Designing a minibinder against a GyrI-like protein

The target is a GyrI-like domain-containing protein from Bacillales, possibly just one domain of it. The binder is an 89-residue minibinder.

Target sequence: MNMKVDTLPNYRLSYVRQIGPYGPGNIQAMETLKKWAEQNHLLGESAIILGIPQDNPETTLPENCRYDACIVISNEYQIDHSIRETKRI

Starting binder: MKFNREFVKRHLKSFMESFERGPDDEIIIIVPSEKSPIAYALIADFDPDDEEELEKVLDKVEELFDKMLEEYGEEDDLKIGIEYNLRKR

Folding the sequences together gives this model.
């Protein structure tokens, strides 16, 4: 096992958000993201996909927990209005 | 966000099961903050079914979380994300 620490710059992200208890819904959100990314030709040699739980389950009611399934997009990418918000991490 | 070791472990295992990764693929665990211009990244090629390796990874993730909290964040601003890069060759 090898471990190293690095720093990452800010990403521009397109994402699918699931709201509700962490678990099977997170998996579904990731599958939805992957399908959207494939349809928009974003699953190439350099695709970066992230899973980010936004809320601490110890202090957030399960029905309010937010999970974001994300893909990194370029600053020049034109977002499809049918599917995703952008944010920076 | 207080570091929740059991949640992070569960999130790691769930995320890694969502991808058909090889045993040598690197996993990137991200500790971002909305207050920081950067995120820490732990880059590791560990086996999530090897509990000794998993616990060492979690120890390092907690260390990075504590550093980010000390330097940049209020507890509620910190997150743990996991990244998969499709360019693993």
């Amino acid at each position: 096992m090898n471990m190293k620490v690095d720093t990452l710059p800010n990403y521009r992200l397109s994402y699918v958000r699931q709201i509700g208890p962490y678990g099977p819904g997170n998996i579904q959100a990731m599958e939805t993201l992957k399908k959207w990314a494939e349809q928009n030709h974003l699953l190439g040699e350099s695709a970066i996909i992230l899973g980010i739980p936004q809320d601490n389950p110890e202090t957030t009611l399960p029905e309010n927990c937010r999970y974001d399934a994300c893909i990194v997009i370029s600053n020049e990418y034109q977002i499809d209005h049918s599917i995703r918000e952008t944010k920076r991490i | 966000m207080k570091f929740n070791r059991e949640f992070v472990k569960r999130h790691l295992k769930s995320f890694m099961e969502s991808f058909e990764r090889g045993p040598d693929d690197e996993i990137i665990i991200i500790v971002p903050s909305e207050k920081s211009p950067i995120a820490y990244a732990l880059i590791a090629d560990f086996d999530p079914d090897d509990e000794e390796e998993l616990e060492k990874v979690l120890d390092k993730v907690e260390e990075l979380f504590d550093k980010m909290l000390e330097e940049y964040g209020e507890e509620d601003d910190l997150k743990i994300g996991i990244e998969y890069n499709l360019r693993k060759r």

The site spans two target strands, Asn2 to Thr7 and Ser46 to Pro53, a helix carrying Asn26, Met30 and Lys34, and nearby loops. The binder faces it mainly with its first helix and its second and third strands. All structures here, and every gain, loss or tie, come from computation rather than measurement.

Each variant is built on and compared with the template, the best design so far. Replacements are always in the binder, as are residues not marked as the target's.

Q: What does P32S do in the loop after the first strand?

A: Predicted binding is about the same. Serine rests against target Ile89 as proline did, so this contact apparently does not need the ring.

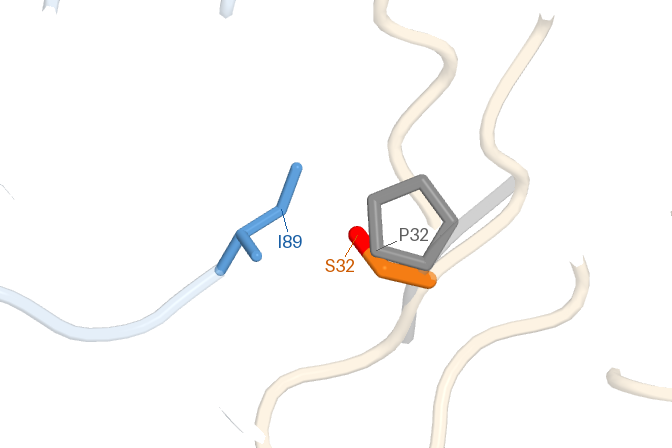
P32S beside target Ile89, with the old side chain gray, the new one orange and target residues blue. Throughout, dashed lines are the polar contacts of just the one model drawn; only those that persist from model to model count as bonds in the text.

Q: How does F19R/I80M fare?

A: It is a poorer predicted binder. Phe19, just past the first helix, lay against target Met30, Lys34 and Ile49, whereas neither new residue keeps a steady contact. Putting a charge on this largely greasy patch, near a lysine, is the likelier cause.

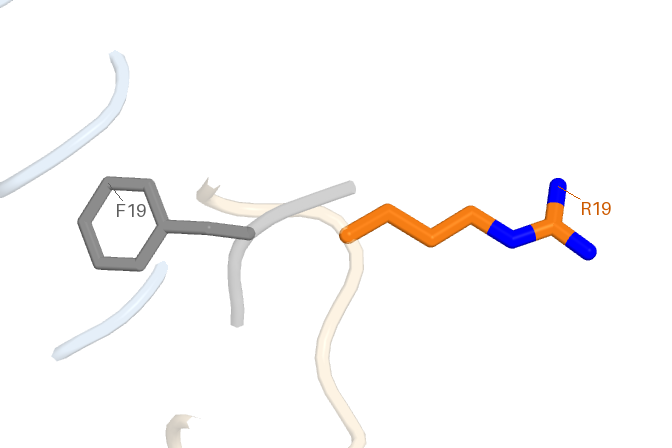
F19R, with the old binder overlaid on the new pose and no target residue near enough to draw.

Q: What comes of H11Q/I80L/E83I?

A: This better predicted binder becomes the template. In the first helix, Gln11 gives up histidine's contact with target Tyr67, keeps target Pro53 and adds a hydrogen bond to target Asn26. Leu80 remains peripheral. On the third strand, Ile83 replaces a charge beside target Leu50 with a hydrophobic side chain, plausibly a closer match. The credit cannot be divided.

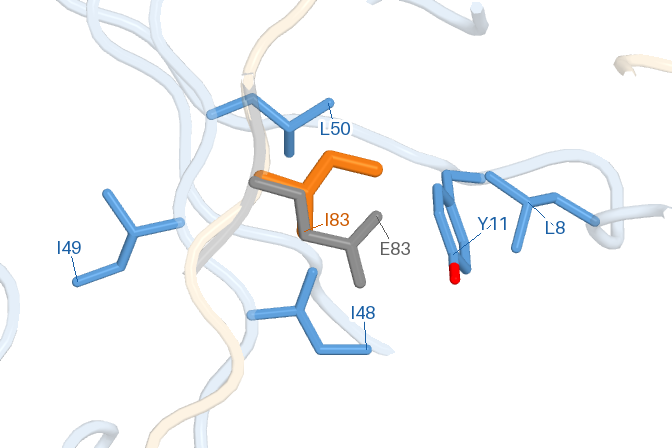
E83I with target Leu8, Tyr11, Ile48, Ile49 and Leu50.

Q: What about Q11N/E53A?

A: The prediction hardly moves. The shorter Asn11 still meets target Pro53 but loses the bond to target Asn26, suggesting that bond is dispensable. In the second helix, Ala53 only brushes target Met1, which Val57 now contacts.

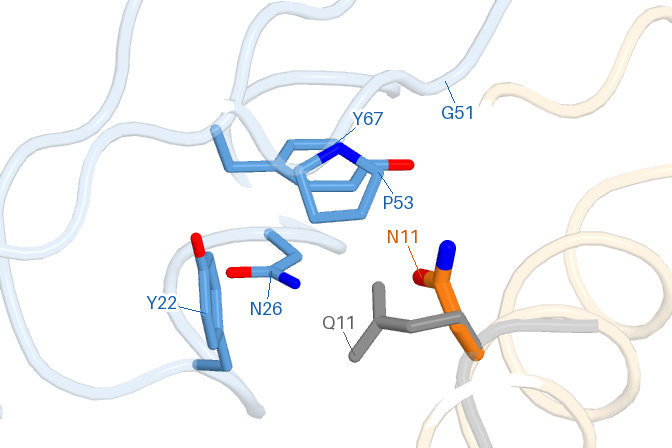
Q11N with target Tyr22, Asn26, Gly51, Pro53 and Tyr67.

Q: Does S14G/L86F make a difference?

A: Predicted binding stays level. Ser14 only grazed target Ile27, so glycine gives up little. Phe86 loses the third strand's backbone hydrogen bond to target Ala47, perhaps offset by new bonds between Asp45 and target Asn2.

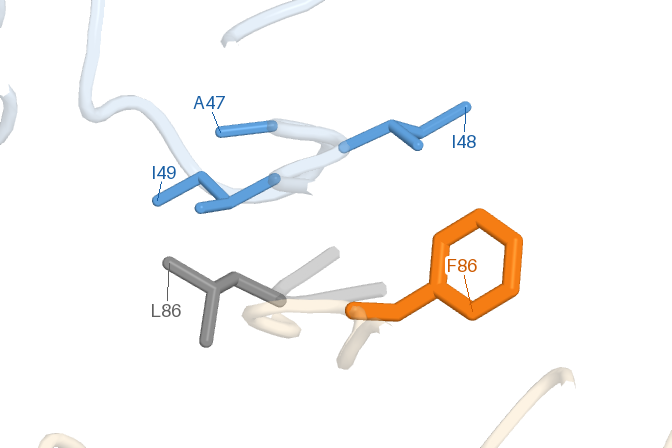
L86F with target Ala47, Ile48 and Ile49.

Q: Where does F15W/I28V land?

A: It is a poorer predicted binder. In the first helix, Trp15 meets target Met30, Leu50 and Gly51 just as phenylalanine did, and position 28 stays marginal. The contacts do not explain the decline.

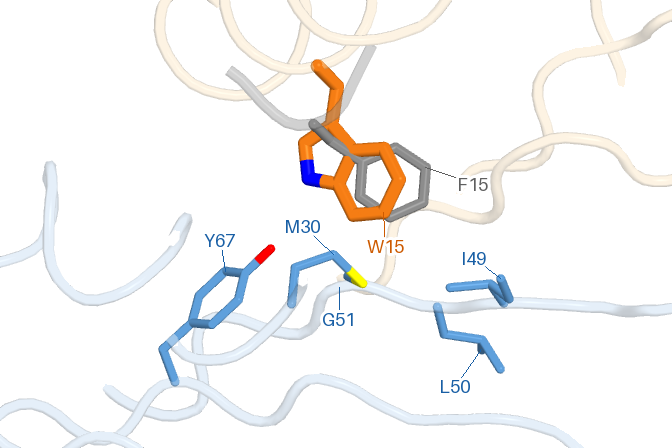
F15W with target Met30, Ile49, Leu50, Gly51 and Tyr67.

Q: What follows from S18N, in the first helix?

A: The variant is a better predicted binder and takes over as template. Asn18 keeps the backbone hydrogen bond to target Lys34 and also lies against target Met30. Its longer side chain probably covers more of the target helix.

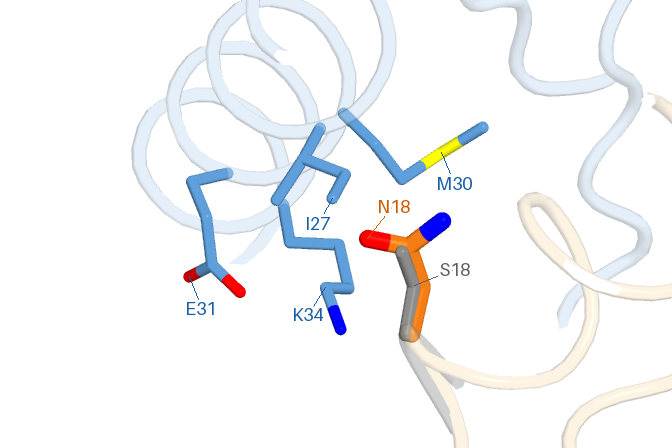
S18N with target Ile27, Met30, Glu31 and Lys34.

Q: And F15L on its own?

A: The result is a poorer predicted binder. Phenylalanine spanned target Met30, Leu50 and Gly51, while leucine only skims target Met30 and Tyr67. Hydrophobicity alone seems insufficient, and the ring's particular size and shape probably matter.

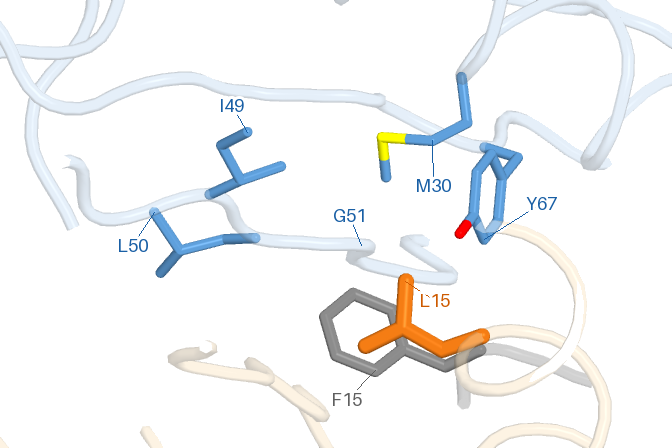
F15L with target Met30, Ile49, Leu50, Gly51 and Tyr67.

Q: How does Y84F/R89Y compare?

A: It makes a poorer predicted binder. Tyr89, at the chain's end, contacts target Glu45 as arginine did, but without a complementary charge. Phe84 loses the third strand's backbone bond to target Ile49. That bond does not involve the removed hydroxyl, so the effect is presumably indirect.

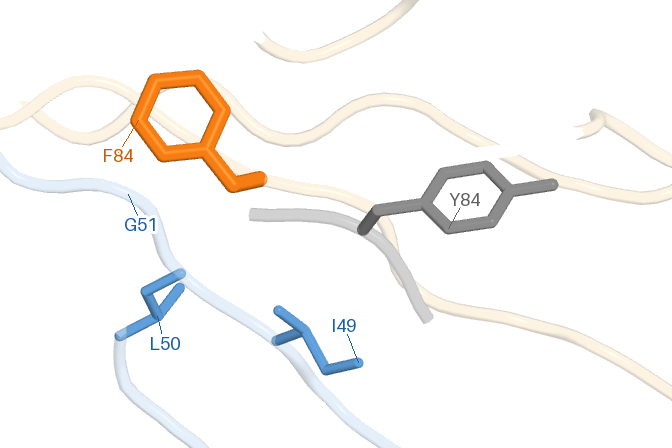
Y84F with target Ile49, Leu50 and Gly51.

Q: What happens with Q11D/S14E in the first helix?

A: This is a far poorer predicted binder. Asp11 has only fleeting contact with target Asn26 and Pro53, Glu14 just grazes target Gly23, and Phe15 loses target Met30. Since the similarly sized asparagine was tolerated at 11, the added negative charge is a likely culprit.

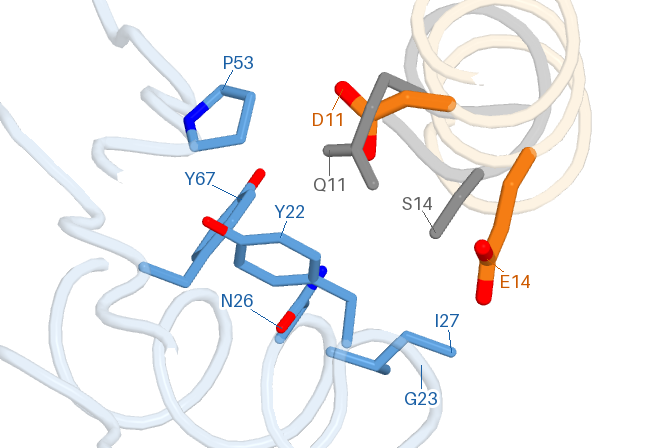
Q11D/S14E with target Tyr22, Gly23, Asn26, Ile27, Pro53 and Tyr67.

Q: What is the effect of M1R/I38V/I83H?

A: A far poorer predicted binder results. Arg1 loses methionine's contact with target Asn56, while Val38 keeps target Thr7. His83 still reaches target Leu50, but its polar ring may suit that surface less well. No single cause stands out.

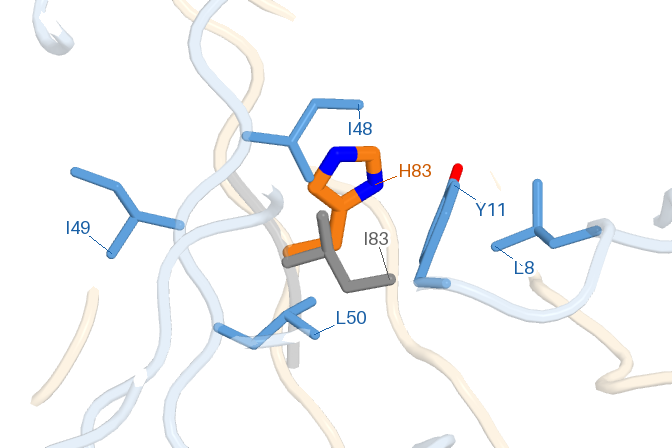
I83H with target Leu8, Tyr11, Ile48, Ile49 and Leu50.

Q: What does G81I/I82M do on the third strand?

A: It gives a better predicted binder, which is the new template. Ile81 packs against target Ile52 and Ile89, where glycine had no side chain to offer. Met82 keeps the backbone bond to target Gly51 and adds packing there. The second strand's pairing also slides by two residues: Pro37 now bonds to target Leu8, and Ala39 to target Asp6. Both the hydrophobic filling and the new register may contribute.

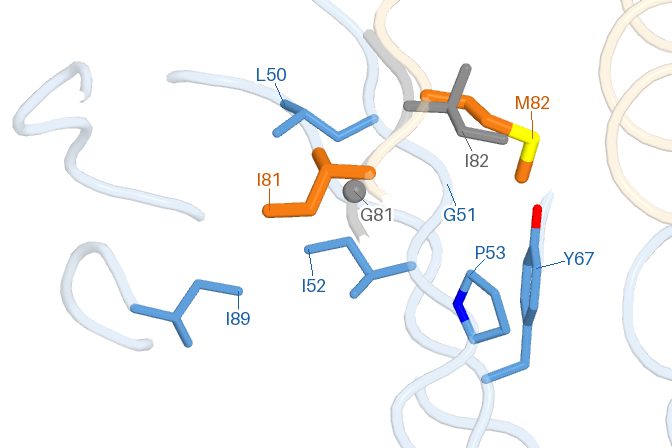
G81I/I82M with target Leu50, Gly51, Ile52, Pro53, Tyr67 and Ile89.

Q: How does A39F/N85L turn out?

A: It is a far poorer predicted binder, and the pose shifts. Phe39 reaches target Ile89, and its backbone pairs with target Leu8 instead of Asp6, as in the earlier register. The ring may be too bulky for the template's arrangement. Leu85 gains contact with target Ile48, to no net benefit.

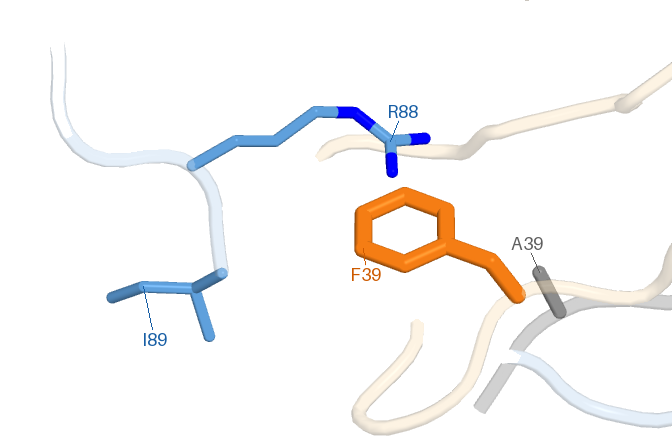
A39F near target Arg88 and Ile89, with the old binder overlaid on the new pose.

Q: What about F7A/K60E, one replacement in each helix?

A: The variant is a far poorer predicted binder, with a different pose. Phe7 sat against target Tyr22, Pro53 and Pro57, rings that suit an aromatic partner, and alanine holds none of them. That probably removes an anchor, although Glu60 also loses lysine's contact with target Met1.

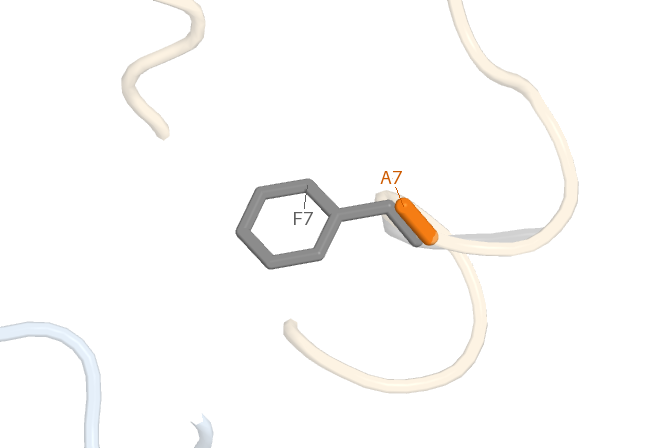
F7A, with the old binder overlaid on the new pose and no target residue near enough to draw.

Q: Where does F15I/K79L/R87W stand?

A: It too is a far poorer predicted binder. Of phenylalanine's three partners, Ile15 keeps only target Met30. Leu79 cannot make lysine's hydrogen bond to target Gln54, and Trp87 stays marginal. The pose shifts and the earlier register returns. This fits a preference for Phe15 without isolating it.

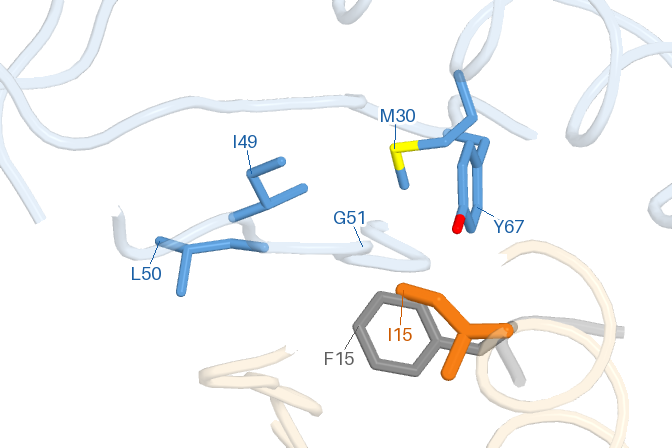
F15I with target Met30, Ile49, Leu50, Gly51 and Tyr67.

Q: What does I38W/I43V/I81G bring?

A: It yields a far poorer predicted binder. Trp38 finds no stable partner where isoleucine met target Val5, and Gly81 gives up the packing against target Ile52 and Ile89. The second strand slides back, pairing Val43 with target Lys4 instead of Asn2.

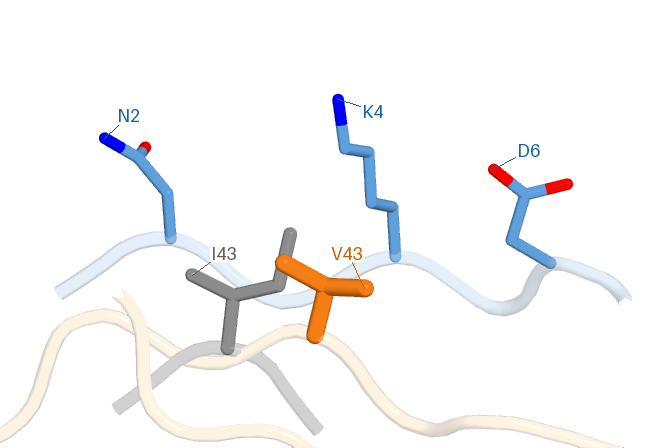
I43V with target Asn2, Lys4 and Asp6.

Q: How about E17I/I38L/I43V?

A: Predicted binding is essentially unchanged. Ile17 adds contact with target Ile27, Leu38 meets target Thr7 instead of Val5, and Val43 keeps the backbone bond to target Asn2. Valine is tolerated here, so the previous decline more likely came from Trp38, Gly81 or both.

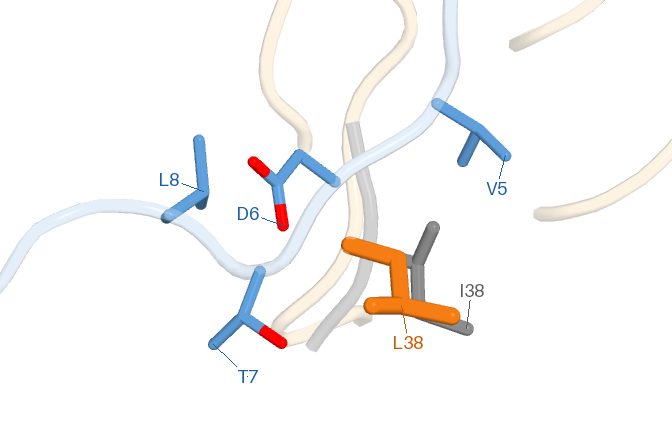
I38L with target Val5, Asp6, Thr7 and Leu8.

Q: What becomes of F7R/A41D?

A: It is a far poorer predicted binder. Arg7 leaves phenylalanine's ring-lined site and only brushes target Asn56 and Glu58. The pose shifts, and Asp41 pairs with target Asp6 instead of Lys4. Its extra contacts, and a salt bridge from Arg10 to target Glu58, apparently cannot compensate.

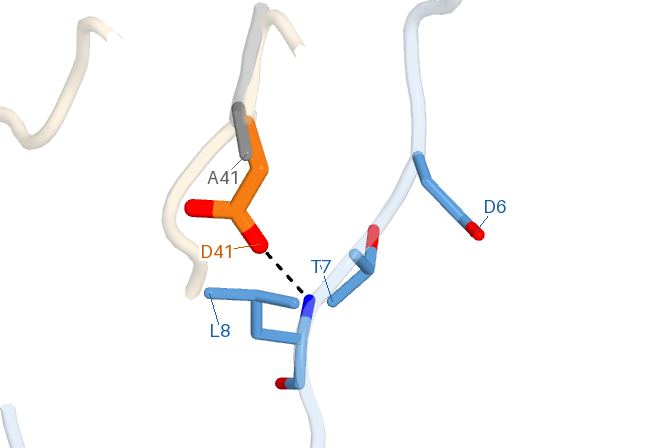
A41D near target Asp6, Thr7 and Leu8, with the old binder overlaid on the new pose.

Q: What does N18S/A39S do?

A: The prediction is about even with the template's. Ser39 preserves alanine's backbone bond to target Asp6 and contact with target Leu8, so small size seems to be what counts. Ser18 keeps the bond to target Lys34 but loses target Met30. Asparagine's earlier advantage may depend on context, or Ser39 may offset its loss.

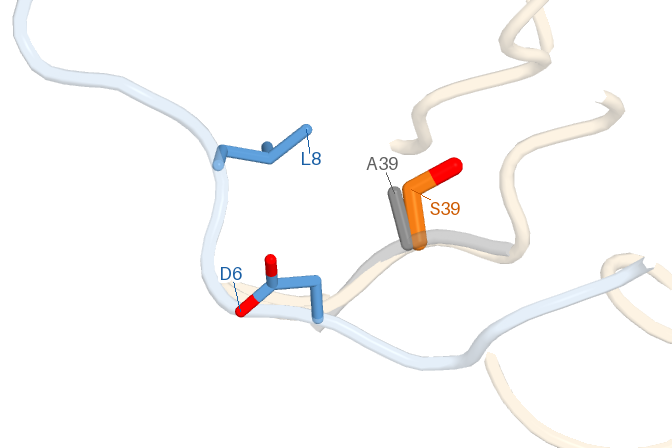
A39S with target Asp6 and Leu8.

The best design overall carries H11Q/S18N/I80L/G81I/I82M/E83I. It is a far better predicted binder than the starting design, and its interface is modelled with confidence.

Final binder: MKFNREFVKRQLKSFMENFERGPDDEIIIIVPSEKSPIAYALIADFDPDDEEELEKVLDKVEELFDKMLEEYGEEDDLKLIMIYNLRKR

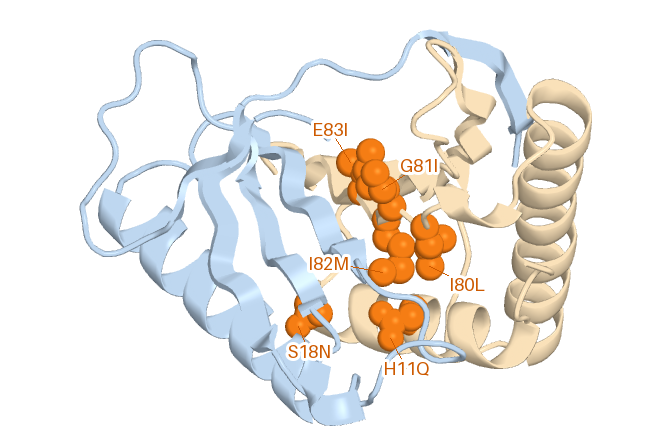
The final complex, target pale blue and binder pale orange, with side chains that differ from the start as orange spheres.

Against this target, the predictions favor two stretches of backbone pairing. Binder residues 37, 39, 41 and 43 pair with target Leu8, Asp6, Lys4 and Asn2, while binder residues 82, 84 and 86 pair with target Gly51, Ile49 and Ala47. The first stretch seems to suit a small residue at 39 and a medium aliphatic one at 38. The second suits hydrophobic side chains at 81 to 83, against target Leu50 to Ile52 and Ile89.

The predictions also favor three phenylalanines: Phe7 against target Tyr22, Pro53 and Pro57, Phe15 against target Met30, Leu50 and Gly51, and Phe19 against target Met30 and Ile49. Only at 15 is this shown by a lone replacement. Neutral polar residues suit position 11, near target Pro53, and position 18, near target Met30 and Lys34.

Judging mostly from combined replacements, the things to avoid are losing or resizing those three rings, acids at both 11 and 14, and bulky aromatics at 38 or 39.